The binder covered a patch of bacterial 2-C-methyl-D-erythritol 4-phosphate cytidylyltransferase made of loops and short strand segments, bordered by helices. The surface mixed nonpolar side chains, including a tryptophan and a leucine cluster on the C-terminal helix, with histidines and several arginines.

Target sequence: MVKGKSVPGVEGDRIRAIVPAAGKSERFGGLLPKQYCEINGKAVIIHTLEKLNSVDRIESIQVGLSPDDDLWQSLSDIPGKVIDVFHGGETRAETVIQGLKRLTGSSGCNDWVLIHDAARPCVRVESIKRLIDYVLTSGQGGLLAVPVTETLKRASADGVAIDTVDRRLLWRAQTPQMFRTRDLLKAMLDLGQEMSTITDEASAMERAGLSPLLVHSHQDNIKITTPEDLRLAELLL

Starting binder, an 82-residue minibinder: MTAEERRQAENDQILIDFYIQRIENDIENIKDNLELLKEAAEAGELKAAKFALYVVEFSAEDLVEVARKLKKLLKEAERRRQ

This is the structural model for those sequences.
Amino acid sequence: MVKGKSVPGVEGDRIRAIVPAAGKSERFGGLLPKQYCEINGKAVIIHTLEKLNSVDRIESIQVGLSPDDDLWQSLSDIPGKVIDVFHGGETRAETVIQGLKRLTGSSGCNDWVLIHDAARPCVRVESIKRLIDYVLTSGQGGLLAVPVTETLKRASADGVAIDTVDRRLLWRAQTPQMFRTRDLLKAMLDLGQEMSTITDEASAMERAGLSPLLVHSHQDNIKITTPEDLRLAELLL
Amino acid sequence: MTAEERRQAENDQILIDFYIQRIENDIENIKDNLELLKEAAEAGELKAAKFALYVVEFSAEDLVEVARKLKKLLKEAERRRQ
Repeated sequence: MVKGKSVPGVEGDRIRAIVPAAGKSERFGGLLPKQYCEINGKAVIIHTLEKLNSVDRIESIQVGLSPDDDLWQSLSDIPGKVIDVFHGGETRAETVIQGLKRLTGSSGCNDWVLIHDAARPCVRVESIKRLIDYVLTSGQGGLLAVPVTETLKRASADGVAIDTVDRRLLWRAQTPQMFRTRDLLKAMLDLGQEMSTITDEASAMERAGLSPLLVHSHQDNIKITTPEDLRLAELLL
Repeated sequence: MTAEERRQAENDQILIDFYIQRIENDIENIKDNLELLKEAAEAGELKAAKFALYVVEFSAEDLVEVARKLKKLLKEAERRRQ
């Protein structure tokens, strides 16, 4: 447990990861949640965890499961940095909050946390390292992202286009996202009932008045949400 | 064409389409950020100019990487059909 001695977690420079895997999302072909589907004989989530495990600067990994997950126990070859697995909340945000609370055990904890989607197995290790480097150098939280290249329309509630949005300053958010553990926990708790309105950790920080860095990532850092995504991920890996 | 050959051709086409789309996106990113770079330079906004240039450089490097992967894939796909 976190100790109250003069050097509990001796450095505020630890980087610990949380992988929320509690989505209610769903089943490819009616059988398995996407993070448990296999690519090359391994579950998607294991591929994801292996990427994080290979980054020296990441000290440990927590995995947050849905409250009723009964599939984790059947996995093998779980990477060694996975030291905490817990059943989270009904939403991704609740699961992340529970993970953050498990990391904060003393008033002296000022470590970094890195949040990464279970369904992004194709993230490049070099991109994770670049995110860490940018965040540590600046002291400012950040996220992997890529610029928007599509034409985007703003719609009315009635389903007509109001205008075309200038995409040149728009970015598509990805994970990992990295912040000070205390700052992120406070930002998310301060949302209260508005927590249901955020889709990522960066948006909680933005509402707290903090400006996360955009760290340029790659388009092959896909999130698996459809069977077609699963097939593409298999080919990329 | 055997079932295995058909499956491989489908996989090849999936990757080809994905790589072409990435190249197209890199081109659009370069174009957009060249515009931003010119605007920022004219306004004397050096931080914005440097960031726009960073995006141009990143997109150009990605484009070359993807083009090389696509070139290798096209060569292998051509050879498999002989």

Two binder helices lay across this patch. The first ran from the target's Arg231 and Leu235, past Gln219 and Asp220, to Arg167 and Arg168. The second covered the target's Trp171 and the stretch from His216 to His218, and ended near Arg124. All structures and effects described here came from computational prediction rather than measurement.

## Trial 1: Leu36Gly and Phe58Leu

The binder's Leu36, on the first helix, rested against the target's Arg168, while Phe58, on the second, lay among the target's Arg130, His216, Ser217 and His218. With Leu36Gly and Phe58Leu together, predicted affinity was much lower.

Gly36 hardly reached Arg168, and the neighboring Glu35 lost its salt bridge to that arginine. Leu58 kept only His216. Both mutations removed packing surface, and glycine also tends to loosen a helix, so either could have contributed.

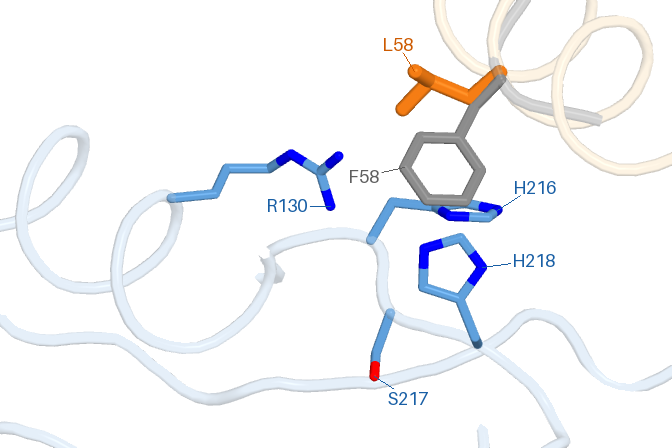
Phe58Leu is shown with the old side chain in gray, the new one in orange, and the target's Arg130, His216, Ser217 and His218 in blue. Only one of the repeated predictions is pictured each time, with dashes for its possible hydrogen bonds; only those that persist from model to model count as bonds in the text.

## Trial 2: Val55Met and Phe58Asn

Val55Met changed a second-helix residue that touched the target's Trp171 and His216, and Phe58Asn replaced the aromatic ring one turn along. Predicted affinity again fell far below that of the starting design.

Met55 kept the valine's partners and also reached the target's Pro147, but Asn58 touched only His216. A small amide probably could not fill the space the ring had occupied, although the methionine's share in the result was unknown.

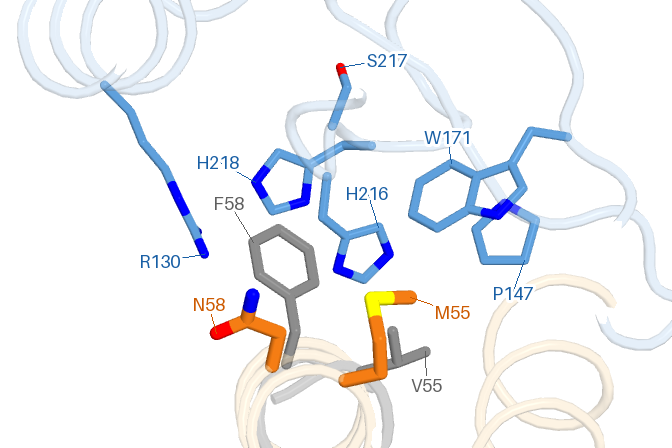
Val55Met and Phe58Asn are shown near the target's Arg130, Pro147, Trp171 and His216 to His218.

## Trial 3: Glu65Pro

Farther along the second helix, the binder's Glu65 formed a salt bridge with the target's Arg124. Glu65Pro gave a lower predicted affinity.

Pro65 made no lasting contact with the target. Proline also lacks the amide hydrogen that a helix needs, so the cost may have come from the missing charge, a distorted backbone or both.

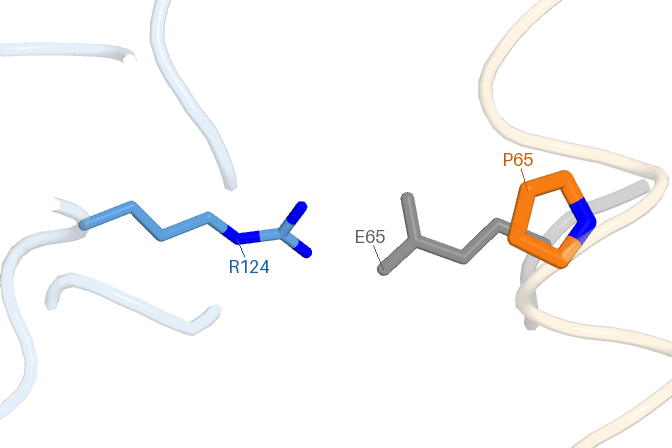
Glu65Pro is shown beside the target's Arg124.

## Trial 4: Asn11Asp and Arg22Met

On the first helix, Asn11 hydrogen-bonded to the target's Arg231 and touched Leu235. The binder's Arg22 lay against the target's Gln219 and formed a salt bridge with Asp220, but it also sat near the positive Arg124. Asn11Asp and Arg22Met together raised predicted affinity, and this variant became the working design.

Asp11 now formed a salt bridge with Arg231 while keeping Leu235. Met22 still packed against Gln219 and Asp220 and added a backbone hydrogen bond to Gln219. Although the bridge to Asp220 was gone, so was the like charge near Arg124. Both mutations plausibly suited an arginine-rich surface, but neither was tested alone.

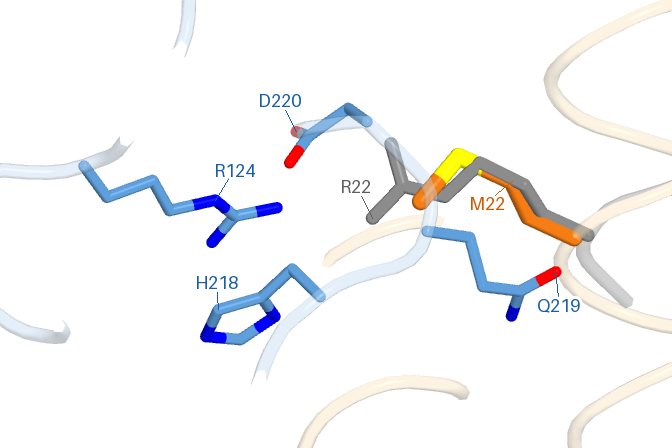
Arg22Met is shown with the target's Arg124, His218, Gln219 and Asp220.

## Trial 5: Asp11Trp and Phe18Trp

Asp11Trp replaced the new partner of the target's Arg231, and Phe18Trp enlarged a binder ring seated against the target's Asp220, Leu232 and Leu236. The pair had a lower predicted affinity than the working design.

Trp11 touched Leu235 but could not form the salt bridge. Trp18 extended to the target's Gln219 and Ile222, while the binder's Met22 lost Asp220 and its Asp62 lost a salt bridge to the target's Arg124. The extra bulk may have displaced neighbors, and the wider contact apparently did not make up for the lost charge pairs.

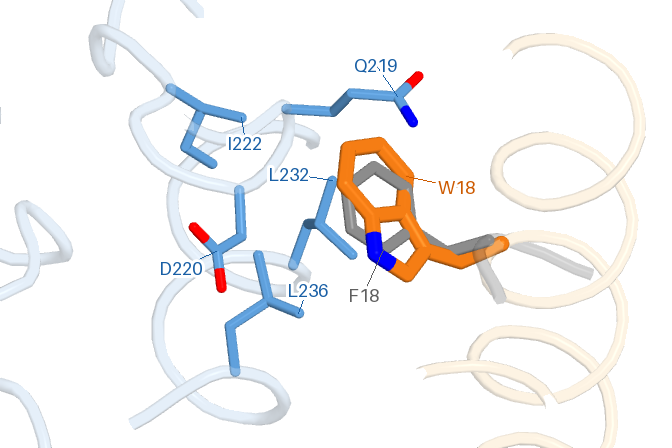
Phe18Trp is shown among the target's Gln219, Asp220, Ile222, Leu232 and Leu236.

## Trial 6: Ile14Ser and Phe51Tyr

The binder's Ile14 leaned on the target's Leu235, and its Phe51, on the second helix, met the target's Trp171. Introducing Ile14Ser and Phe51Tyr lowered predicted affinity.

Ser14 only grazed Leu235. Tyr51 stayed on Trp171 and gained a hydrogen bond to the backbone of the target's Leu214. Lost nonpolar cover over Leu235 seemed the likelier cause, though the tyrosine could not be judged separately.

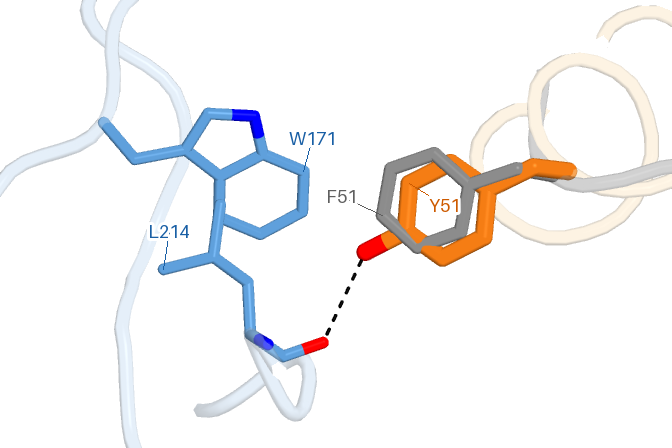
Phe51Tyr is shown with the target's Trp171 and Leu214.

## Trial 7: Glu28Gln

Midway along the first helix, Glu28 touched the target's Thr149 and formed a salt bridge with Arg167. Glu28Gln left predicted affinity essentially unchanged, and it was not carried forward.

Gln28 packed against both residues without the charge pair. That bridge therefore seemed to add little, perhaps because the binder's Asp32 also paired with Arg167.

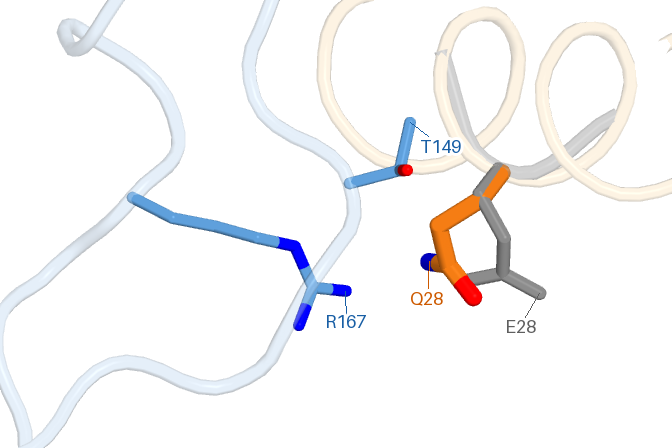
Glu28Gln is shown beside the target's Thr149 and Arg167.

## Trial 8: Val55Met and Phe58Ile

Val55Met was now combined with Phe58Ile, changing the binder residues that flanked the target's His216 and reached toward Trp171 and Arg130, respectively. Predicted affinity came out below that of the working design.

Met55 again added the target's Pro147, while Ile58 lost Arg130, Ser217 and His218. As with leucine, a nonpolar side chain apparently was not enough at position 58, suggesting that the ring's breadth mattered.

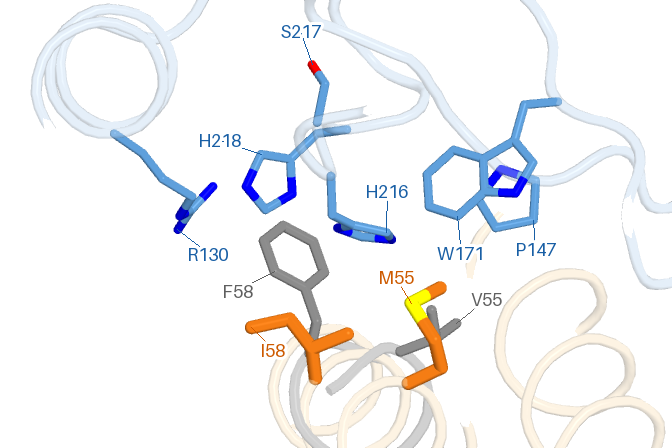
Val55Met and Phe58Ile are shown with the target's Arg130, Pro147, Trp171 and His216 to His218.

## Trial 9: Glu24Ser

The binder's Glu24, on the first helix, had no persistent partner on the target. After Glu24Ser, predicted affinity was about the same, and the working design kept its glutamate.

Ser24 made no regular contact either, as expected for a position outside the interface.

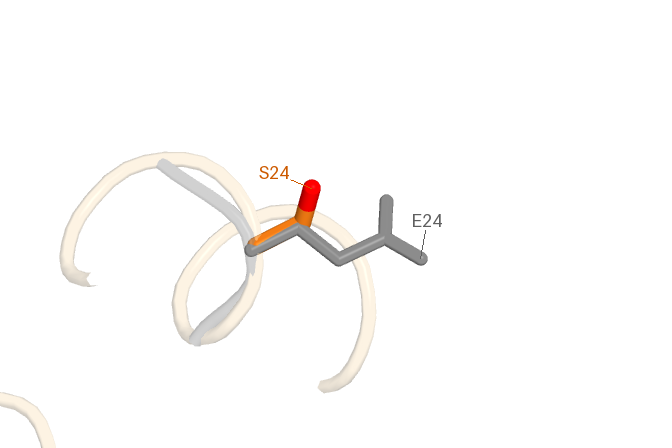
Glu24Ser is shown with no target residue close enough to be drawn.

## Trial 10: Val55Thr

Val55Thr exchanged a methyl group for a hydroxyl on the binder side chain that touched the target's Trp171 and His216. Predicted affinity was higher, and the mutation joined Asp11 and Met22 in the working design.

Thr55 gave up Trp171 but hydrogen-bonded to His216 while still packing against it. The binder's Phe51 now also reached His216, and its Tyr54 traded a hydrogen bond to the His216 backbone for one to the target's Tyr134. Threonine probably helped by offering the histidine a polar partner within nearly the same shape as valine.

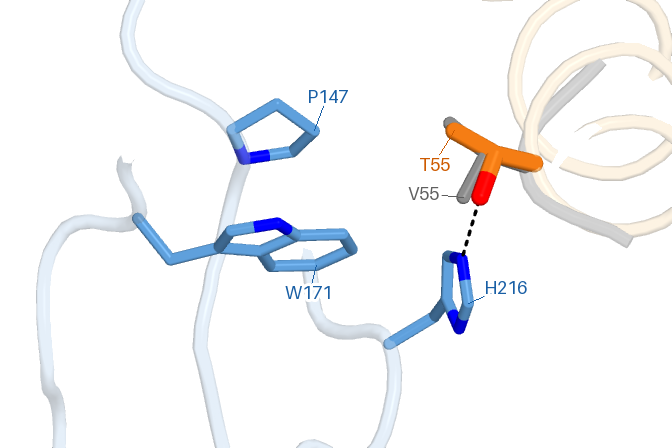
Val55Thr is shown near the target's Pro147, Trp171 and His216.

## Trial 11: Met22Gln and Asp32Trp

The binder's Met22 lay against the target's Gln219 and Asp220, while its Asp32 paired with Arg167 and touched Arg168. Met22Gln with Asp32Trp brought predicted affinity down.

Gln22 kept only its packing with Gln219, losing the backbone hydrogen bond and the Asp220 contact. Trp32 rested on Arg168 with no bridge to Arg167. Either loss could have explained the decline.

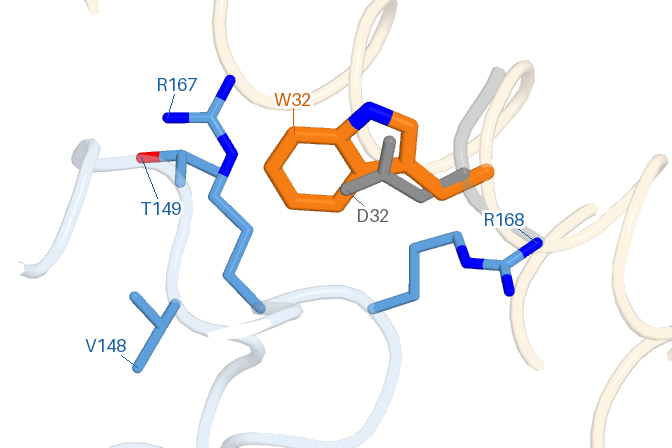
Asp32Trp is shown with the target's Val148, Thr149, Arg167 and Arg168.

## Trial 12: Tyr54Leu and Phe58Ser

Tyr54Leu and Phe58Ser replaced neighboring rings on the second helix. Tyr54 had hydrogen-bonded to the target's Tyr134, and both rings had touched His216. The result was a lower predicted affinity.

Leu54 merely packed against Tyr134. Ser58 touched His216 and hydrogen-bonded to the target's Arg130, and the binder's Ser59 gained a bond to His216 as Thr55 lost its own. These new polar contacts apparently did not compensate for the missing aromatic surface.

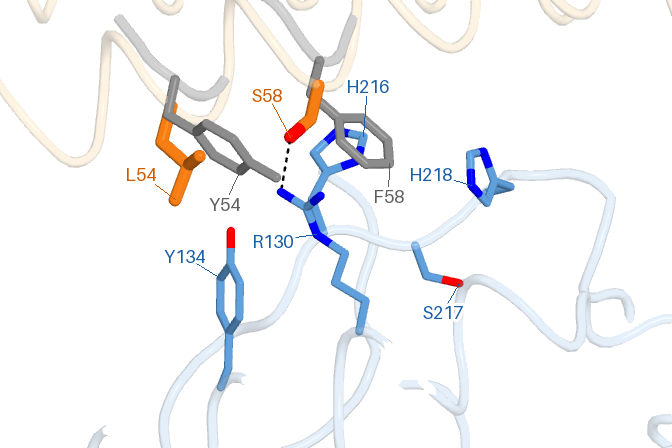
Tyr54Leu and Phe58Ser are shown with the target's Arg130, Tyr134 and His216 to His218.

## Trial 13: Leu15Phe

Near the start of the first helix, Leu15 sat against the target's Leu235. Predicted affinity dropped with Leu15Phe.

Phe15 reached the target's Leu232 as well, and the binder's Tyr19 came onto Leu235. However, the binder's Asp11 and Ile14 lost Leu235, and Phe18 lost Asp220. The larger ring may have shifted this end of the helix out of a better fit.

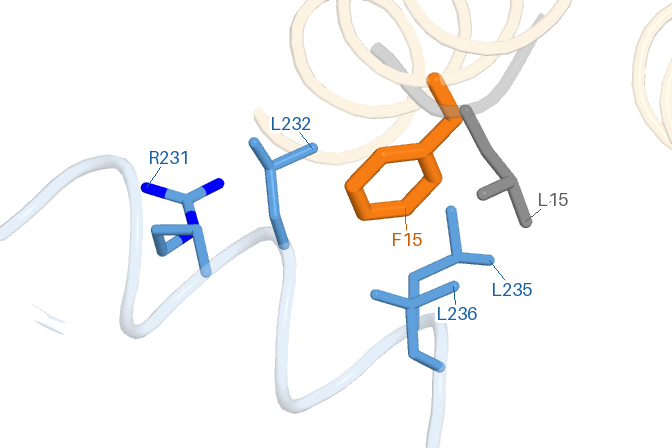
Leu15Phe is shown among the target's Arg231, Leu232, Leu235 and Leu236.

## Trial 14: Phe58Gly

Phe58Gly, made alone, removed the binder side chain spanning the target's Arg130 and His216 to His218. Predicted affinity was far lower.

Gly58 scarcely contacted His216, and the binder's Phe51 also slipped off that histidine. Glycine may have weakened the helix too, but the result agreed with every earlier replacement here in pointing to the ring as an anchor.

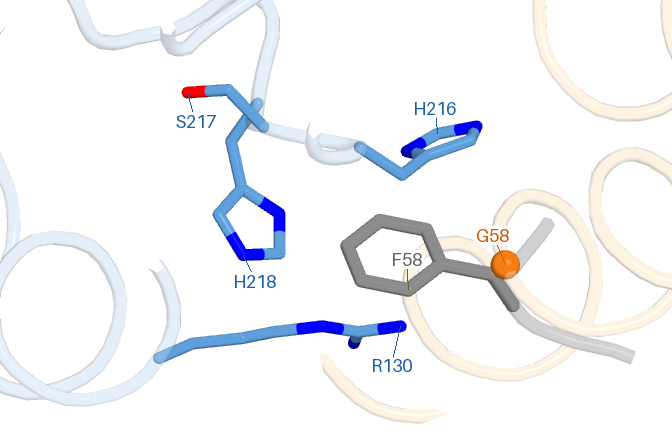
Phe58Gly is shown with the target's Arg130, His216, Ser217 and His218.

## Trial 15: Glu10Asp and Glu28Arg

Glu10Asp shortened a binder side chain that had no stable target contact in the working design. Glu28Arg reversed the charge facing the target's Arg167 and Thr149. Predicted affinity showed no appreciable change, and neither mutation was kept.

Asp10 remained unengaged, and Arg28 touched only Thr149. Together with Glu28Gln, this suggested that charge mattered little at position 28.

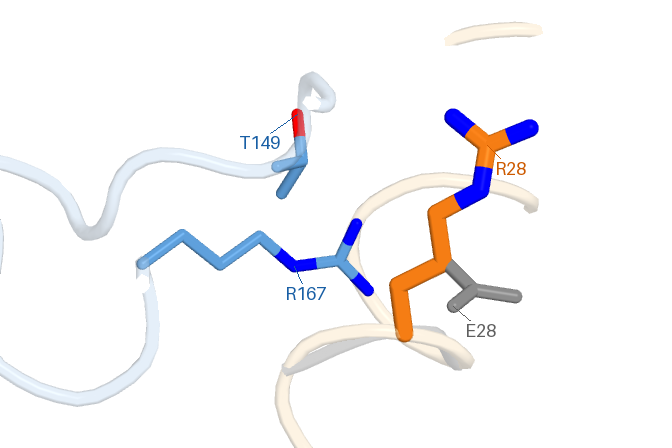
Glu28Arg is shown beside the target's Thr149 and Arg167.

## What the predictions favored

The best design came from trial 10 and carried Asn11Asp, Arg22Met and Val55Thr. Its interface was modelled with confidence, and its predicted affinity was much higher than at the start.

Final binder: MTAEERRQAEDDQILIDFYIQMIENDIENIKDNLELLKEAAEAGELKAAKFALYTVEFSAEDLVEVARKLKKLLKEAERRRQ

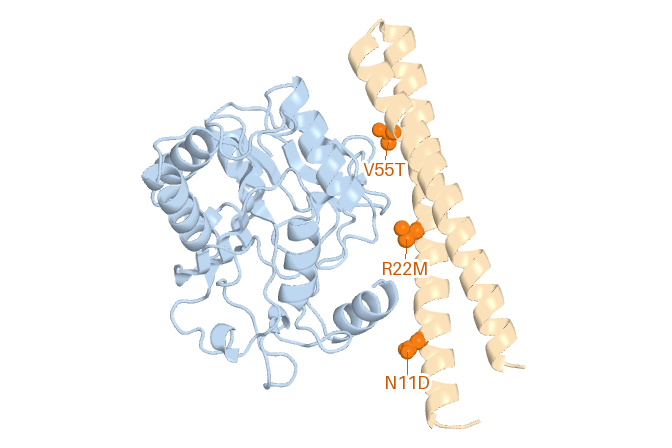
The final complex is shown with the target in pale blue, the binder in pale orange and the side chains that differ from the start as orange spheres.

On the second helix, the predictions favored a broad aromatic ring at position 58, against the target's Arg130 and His216 to His218, and a compact hydrogen-bonding threonine at 55 for His216. The binder's Phe51 and Tyr54 completed that cluster, though neither was changed alone. On the first helix, they favored nonpolar side chains of the original size at 14, 15 and 18 over the target's leucines, with the clearest evidence for Leu15.

Around these packed regions, the favored design placed Asp11 by the target's Arg231 together with an uncharged Met22 near Arg124. It also retained Asp32 facing Arg167, Leu36 against Arg168 and Glu65 facing Arg124. Binder positions 10, 24 and 28 tolerated the changes tried. The predictions argued against shrinking Phe58, putting proline or glycine into the contact helices, and adding bulk at the leucine cluster, even when the larger side chain touched more of the target.